Side-chain swaps in a minibinder against a Streptomyces DUF3291 protein

How should a small helical binder cover a surface where aromatic and aliphatic side chains lie among arginines, amides and exposed backbone? This site on a DUF3291 domain-containing protein from Streptomyces poses that problem across helices, strands and loops. Burying nonpolar surface is generally favorable, but polar groups that lose their water need new partners.

Target sequence: MAMTTYELAQVNIGRRKYALDAPEMKDFTDNLSPVNAVAEGFDGFVWRFRDETADNATEQRIFGDDQLLVNMSVWRDTAALTAFMYQGTHRELLSRRFEFFERVQEAMAALWWVPSGHRPTIADAEHRLTLLRTHGPTPDAFTLRTSFPPPTA

Starting binder, 70 residues: EDLLKGLFGEDEENAVMTKEQVERLDKILESGDYKKFAKVFKQYLKEAWEKYGDELDEFLHWMMFLSQNN

Co-folded model of the target and the binder:
């Protein structure tokens, strides 16, 4: 009997207040760099969604809304994700976040387990965010505050 | 306005964690022990969730969102 292994998918979205090329966004766009870790080089990184490679840009909008910026990636486990989150913190942008982005009114981040090798799509992220918004945290879609172990076979 | 400004203690009034907590986390992370890091970080966050509730959830969302480069 083969044991399925799982990896942790995460999505974070943010609704921009202005067009990315607007002067109001300049400090965000000029200073957006990984702090101490390019995600792809961090221990425990598996994969990330890449906007610039999408041939079907319309299919890459989350919830059909081009003001929503999407960061989505897959990690070995929760420990690797949290280490990256902590080490990659951009202090100044974080303190100034509401100069660039709207306040969160509903869940804009979700975690879920995927079988190793699976690559989430925007539709997957939509589904998981919808589950979280509808039911609160469950094993199928959860948060750092209320998280779940990977499924067992 | 009046929200958590930073995870780390440069602005003590609006910081999630103390300077001592951050120093401990930094040392653990420098050692490469991600399991220990996650355990200690989760413990500190549990204390912060008791104080800040949903406000901390939103803060952590932005912390993760702004640590990535598309």
């Amino acid at each position: 009997m083969a044991m399925t292994t799982y990896e942790l998918a995460q999505v974070n979205i943010g609704r921009r207040k202005y067009a990315l090329d607007a002067p109001e966004m300049k400090d965000f766009t000029d200073n957006l760099s990984p702090v101490n870790a390019v995600a792809e080089g961090f221990d425990g990184f598996v994969w990330r969604f890449r906007d610039e490679t999408a041939d079907n840009a319309t299919e890459q909008r989350i919830f059909g809304d081009d003001q929503l910026l999407v960061n989505m990636s897959v990690w070995r486990d929760t420990a690797a994700l949290t280490a990256f989150m902590y080490q990659g913190t951009h202090r100044e942008l974080l303190s100034r976040r509401f100069e660039f982005f709207e306040r969160v009114q509903e869940a804009m981040a979700a975690l879920w387990w995927v079988p190793s090798g699976h690559r989430p799509t925007i539709a997957d992220a939509e589904h998981r965010l919808t589950l979280l918004r509808t039911h609160g945290p469950t094993p199928d879609a959860f948060t750092l505050r209320t998280s779940f172990p990977p499924p067992t076979a | 306005e009046d929200l958590l400004k930073g995870l780390f203690g440069e602005d003590e009034e609006n910081a999630v964690m103390t300077k001592e907590q951050v120093e401990r986390l930094d040392k653990i992370l420098e050692s490469g022990d991600y399991k220990k890091f996650a355990k200690v970080f989760k413990q500190y966050l549990k204390e912060a969730w008791e104080k800040y509730g949903d406000e901390l959830d939103e803060f952590l969302h932005w912390m993760m969102f702004l640590s990535q480069n598309n």

Every structure and outcome here comes from a computed prediction of the interface, and none is measured. Each round makes a swap in the parent sequence, meaning the best design so far.

Round 1. Problem: Binder F8, in helix 1, rests against target Y86, T89 and R91. Does F8W give better predicted affinity than the parent sequence has? Solution: No, predicted affinity is about equal, and F8 stays. Tryptophan keeps Y86 and R91 but not T89, so the larger ring seems to be an adequate substitute with nothing extra to offer.

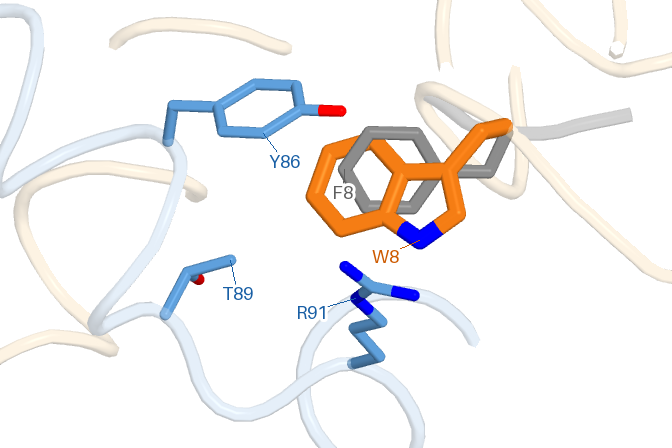
F8W beside target Y86, T89 and R91, with the old side chain gray, the new one orange and target residues blue. Dashes in these pictures mark polar contacts in a single prediction; the text goes by what most predictions agree on, which may be fewer bonds.

Round 2. Problem: Q68, in the binder's tail, hydrogen bonds to target Q10 and lies against N71 and F84. True or false: Q68N is predicted to outperform the parent sequence in binding. Solution: True, it is predicted to outperform it, and Q68N is carried forward. The shorter amide only grazes target V35, A39 and F84, and binder N69 loses its backbone hydrogen bond to target R48. These sparser contacts do not explain the gain.

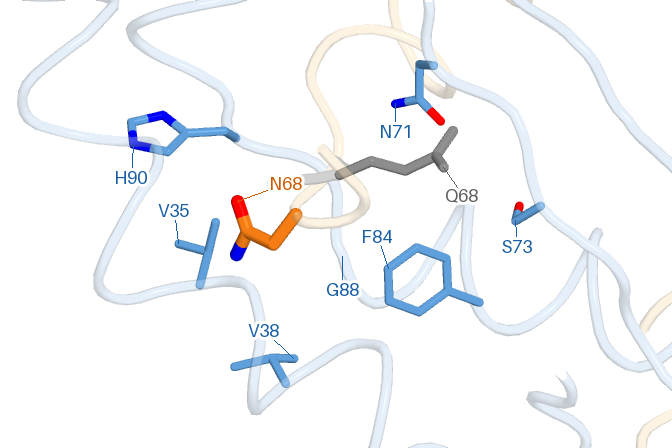
Q68N among target V35, N71 and F84.

Round 3. Problem: Binder F8 lays its ring against target Y86, T89 and R91. Would ordering F8S be expected to give me a better binder than I have now? Solution: No, the prediction is a worse binder. Serine merely brushes R91, and the salt bridge from binder E10 to that arginine disappears. A small hydroxyl side chain probably cannot cover the surface that either aromatic ring does.

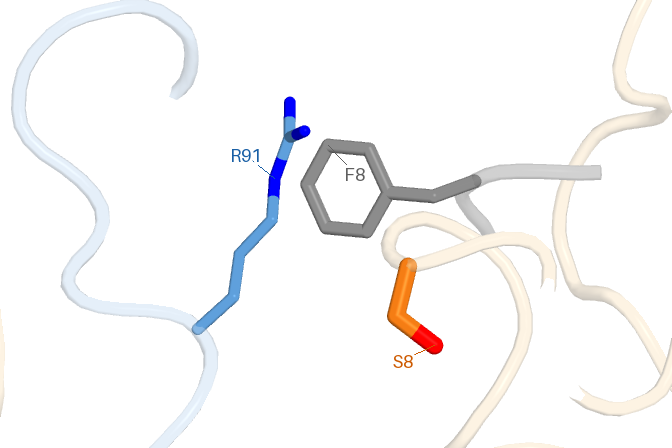
F8S near target R91, with the old binder laid onto the new pose.

Round 4. Problem: Binder M63, in helix 4, contacts target M85 and T89. Does M63I improve predicted affinity over the parent sequence? Solution: No, predicted affinity is far poorer. Isoleucine keeps M85 and trades T89 for L94, while binder F41 loses target M85 and binder W62 loses target G14. Branching next to the backbone may disturb packing that flexible methionine accommodates.

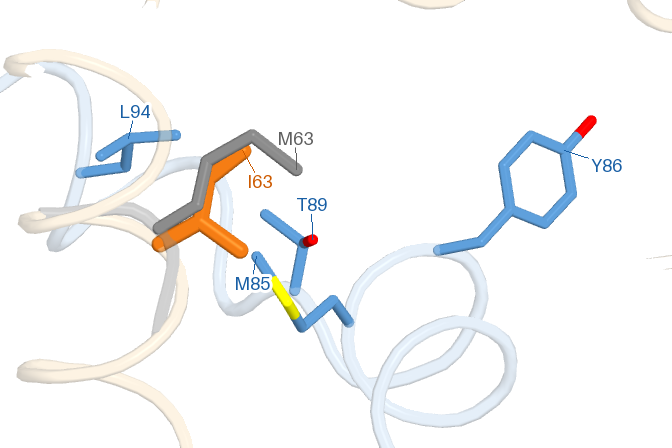
M63I among target M85, Y86, T89 and L94.

Round 5. Problem: Binder D57, in helix 4, lies against target R145 and forms a salt bridge with it. True or false: D57W would outperform the parent sequence in modelled binding. Solution: False, it is predicted to underperform by a wide margin. Tryptophan meets target T143 and L144 instead. The added nonpolar contact apparently cannot repay the loss of the charge pair.

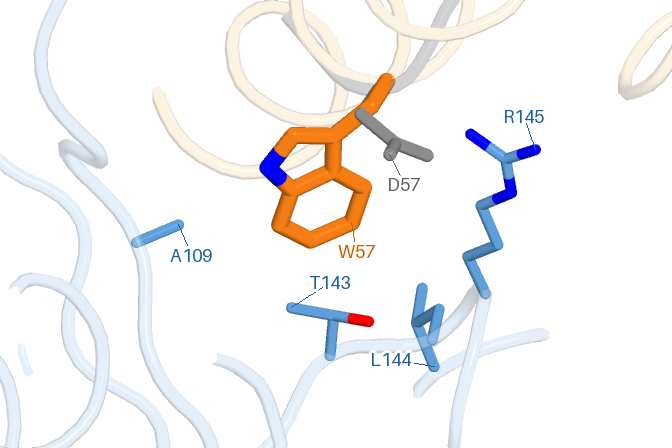
D57W beside target T143, L144 and R145.

Round 6. Problem: Binder M63 reaches from helix 4 to target M85 and T89. Should I expect a better binder if I order M63P? Solution: No, expect a worse one. Proline touches target G88, T89 and L94, the binder shifts its position, and its F8 and E10 both lose target R91. Proline and isoleucine each lack methionine's long, flexible chain, a plausible shared cause. The contacts do not explain why proline, usually a helix breaker, costs less.

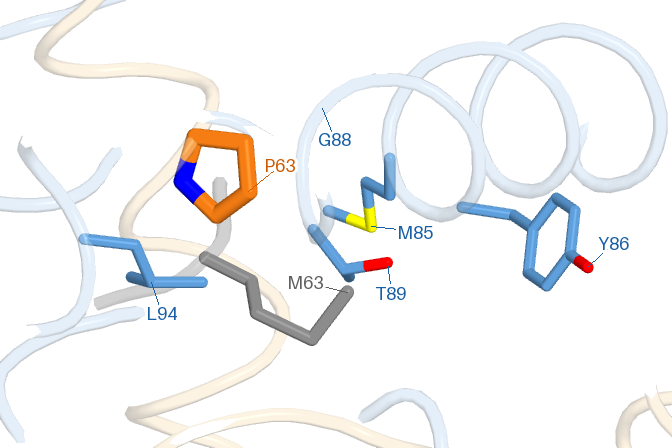
M63P among target M85, G88, T89 and L94.

Round 7. Problem: Binder E58, in helix 4, makes only glancing contact with target F98 and V104. Does E58D give better computed affinity than the parent sequence has? Solution: No, computed affinity is far poorer. Aspartate keeps the charge and the same faint contacts, so these leave the drop unexplained. Its weaker tendency to form a helix may contribute.

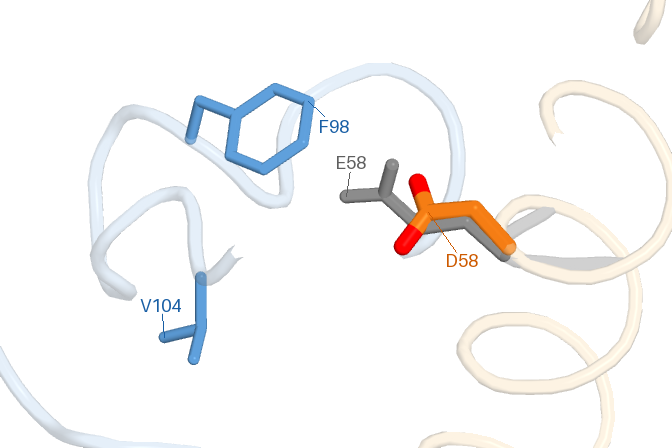
E58D near target F98 and V104.

Round 8. Problem: Binder K42, in helix 3, hydrogen bonds to the backbone of target L144. True or false: K42N is predicted to bind better than the parent sequence. Solution: False, it is predicted to bind worse. Asparagine finds no lasting partner on the target, and binder E10 loses its salt bridge to target R91. Lysine's length is probably needed to reach the L144 loop.

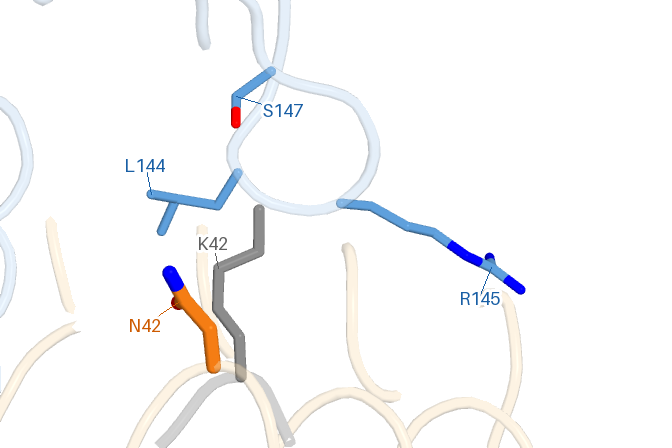
K42N with target L144, R145 and S147.

Round 9. Problem: Binder F59, in helix 4, sits against target L94 and R97. Would ordering F59W give me a better predicted binder? Solution: No, a worse one is predicted. Tryptophan keeps L94 but leaves R97, which now pairs with binder E58. Binder A38 and F41 lose target T82 and M85 respectively, suggesting that the bulkier ring unsettles the fit of helix 3.

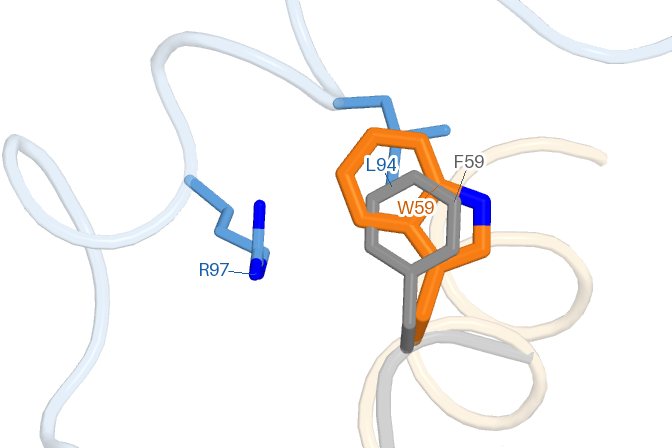
F59W beside target L94 and R97.

Round 10. Problem: Binder F65, in helix 4, nestles among target N12, I13, G14, L69, N71 and F101, and its backbone hydrogen bonds to N71. Does F65L raise predicted affinity above that of the parent sequence? Solution: No, predicted affinity is poorer. Leucine retains the backbone bond and much of the packing, but no longer presses against G14 or N71. It probably fills this space less completely than a flat ring.

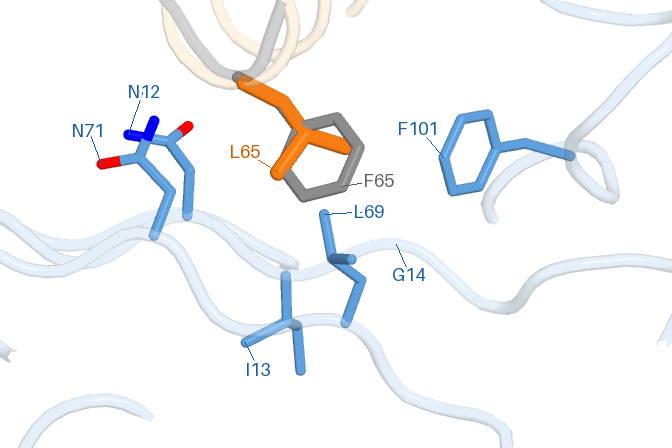
F65L among target N12, I13, G14, L69, N71 and F101.

Round 11. Problem: Binder F8 spans target Y86, T89 and R91. True or false: F8Q would beat the parent sequence in computed binding. Solution: False, it is computed to fall short. Glutamine holds on to R91 alone. With tryptophan tolerated and both polar replacements disfavored, this position appears to prefer a broad nonpolar face that also reaches Y86.

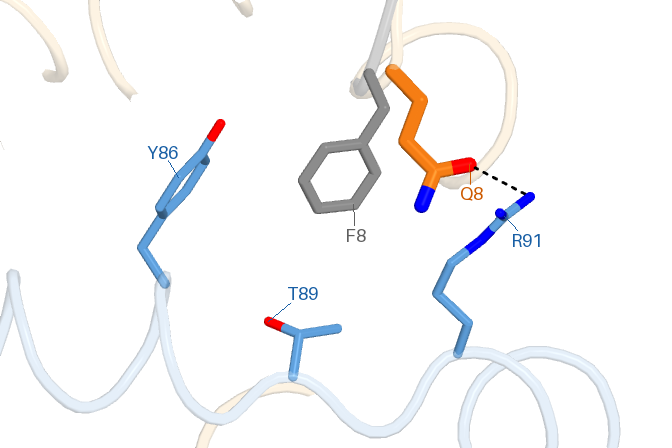
F8Q beside target Y86, T89 and R91.

Round 12. Problem: The ring of binder F65 contacts target F101 and the strand residues N12, I13, G14, L69 and N71. Would ordering F65S be expected to give me a better binder? Solution: No, the expected binder is far worse. Serine hydrogen bonds to N12 and keeps the backbone bond to N71, but the ring's packing is gone. The order of phenylalanine, then leucine, then serine suggests that filling this space matters more than adding a polar bond.

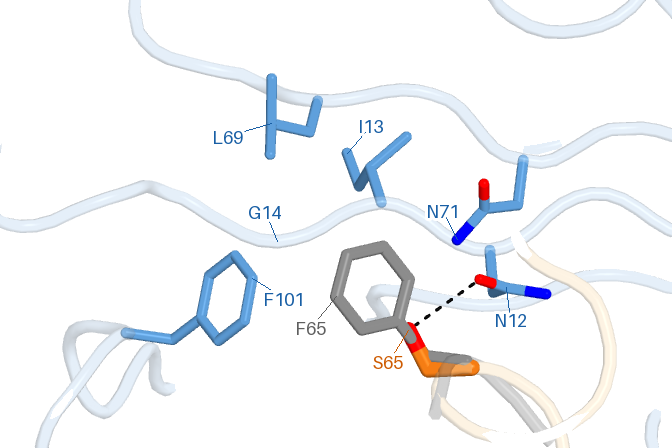
F65S among target N12, I13, G14, L69, N71 and F101.

Round 13. Problem: Binder S67, just past helix 4, lies against target F84 and G88. Does S67I give better modelled affinity than the parent sequence has? Solution: No, modelled affinity is far poorer. Isoleucine keeps both partners and adds M85 and T89, yet binder Y34, A38 and K42 lose target A80, T82 and L144 respectively. Extra bulk here may pry helix 3 from its seat, so a local gain in contact can mislead.

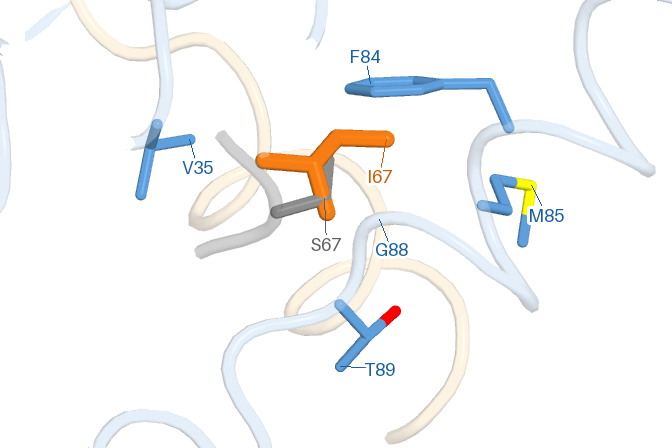
S67I beside target F84, M85, G88 and T89.

Round 14. Problem: Binder F37, in helix 3, covers target T82, A83 and Y86. True or false: F37W is predicted to outperform the parent sequence in binding. Solution: False, it is predicted to underperform badly. Tryptophan touches the same residues, but binder L29 loses A83 and Y86. The larger ring probably crowds that neighbor off the target helix.

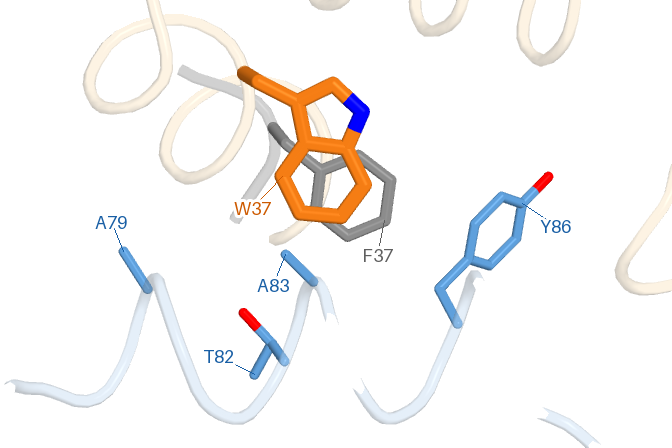
F37W beside target A79, T82, A83 and Y86.

Round 15. Problem: Binder W49, in helix 3, leans on target L144 and R145. If I order W49F, should I expect a better binder than I have now? Solution: No, the prediction is a worse binder. Phenylalanine keeps R145 but loses L144, and contacts in binder helix 1 also rearrange. Tryptophan's wider ring seems better able to span this target loop.

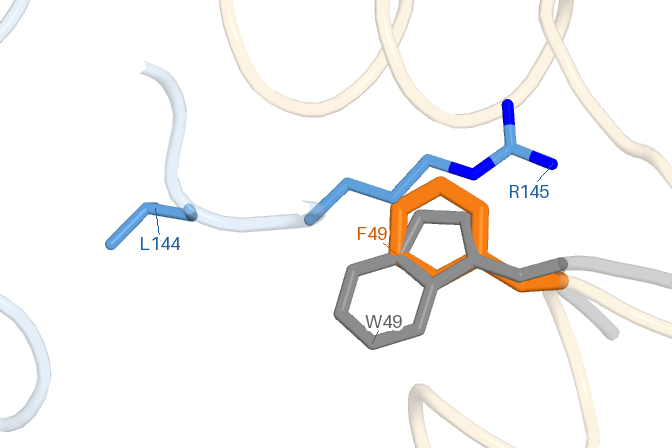
W49F beside target L144 and R145.

Round 16. Problem: Binder H61, in helix 4, contacts target N12, M108 and A109 and hydrogen bonds to the backbone of I13. Does H61N give better predicted affinity than the parent sequence has? Solution: Yes, predicted affinity is better, and H61N is kept. Asparagine retains only A109, and binder W62 loses target G14. A smaller polar group might sit more easily against these strands, but the contacts do not account for the improvement.

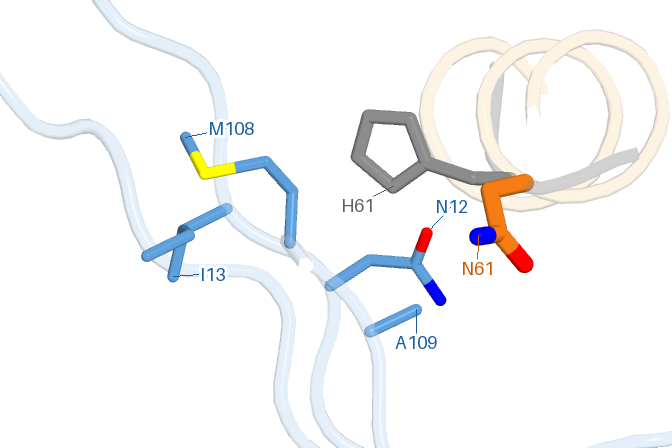
H61N among target N12, I13, M108 and A109.

The best design overall carries H61N/Q68N. It is predicted to bind better than the starting binder, and its interface is modelled with confidence.

Final sequence: EDLLKGLFGEDEENAVMTKEQVERLDKILESGDYKKFAKVFKQYLKEAWEKYGDELDEFLNWMMFLSNNN

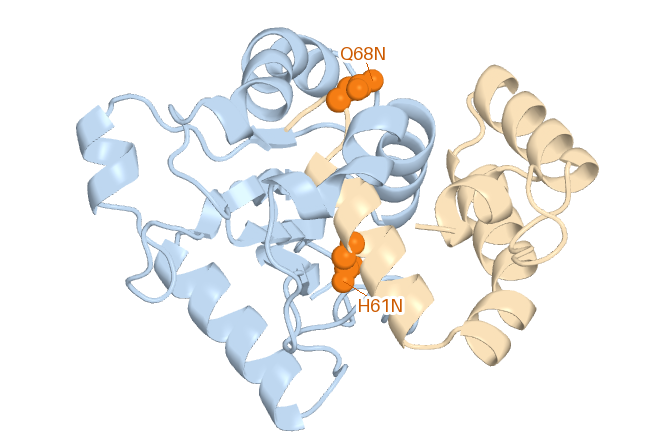
The whole final complex, with the target pale blue, the binder pale orange and the H61N/Q68N side chains as orange spheres.

For this target, the predictions favor aromatic side chains sized to their surroundings. On the binder, that means phenylalanine at 65 against the target's strands, phenylalanine or tryptophan at 8 against target Y86 and R91, and tryptophan at 49 across target L144 and R145. At binder positions 37 and 59, phenylalanine is preferred to tryptophan. Flexible methionine suits 63, and small serine suits 67.

Among the binder's polar positions, the predictions favor aspartate at 57 to pair with target R145, lysine at 42 to reach the backbone of target L144, and glutamate over aspartate at 58. They also favor asparagine at 61 and 68, even though it touches less of the target. They argue against polar residues at 8, smaller side chains at 49 or 65, isoleucine or proline at 63, branched bulk at 67, and trading the salt bridge at 57 for a large ring.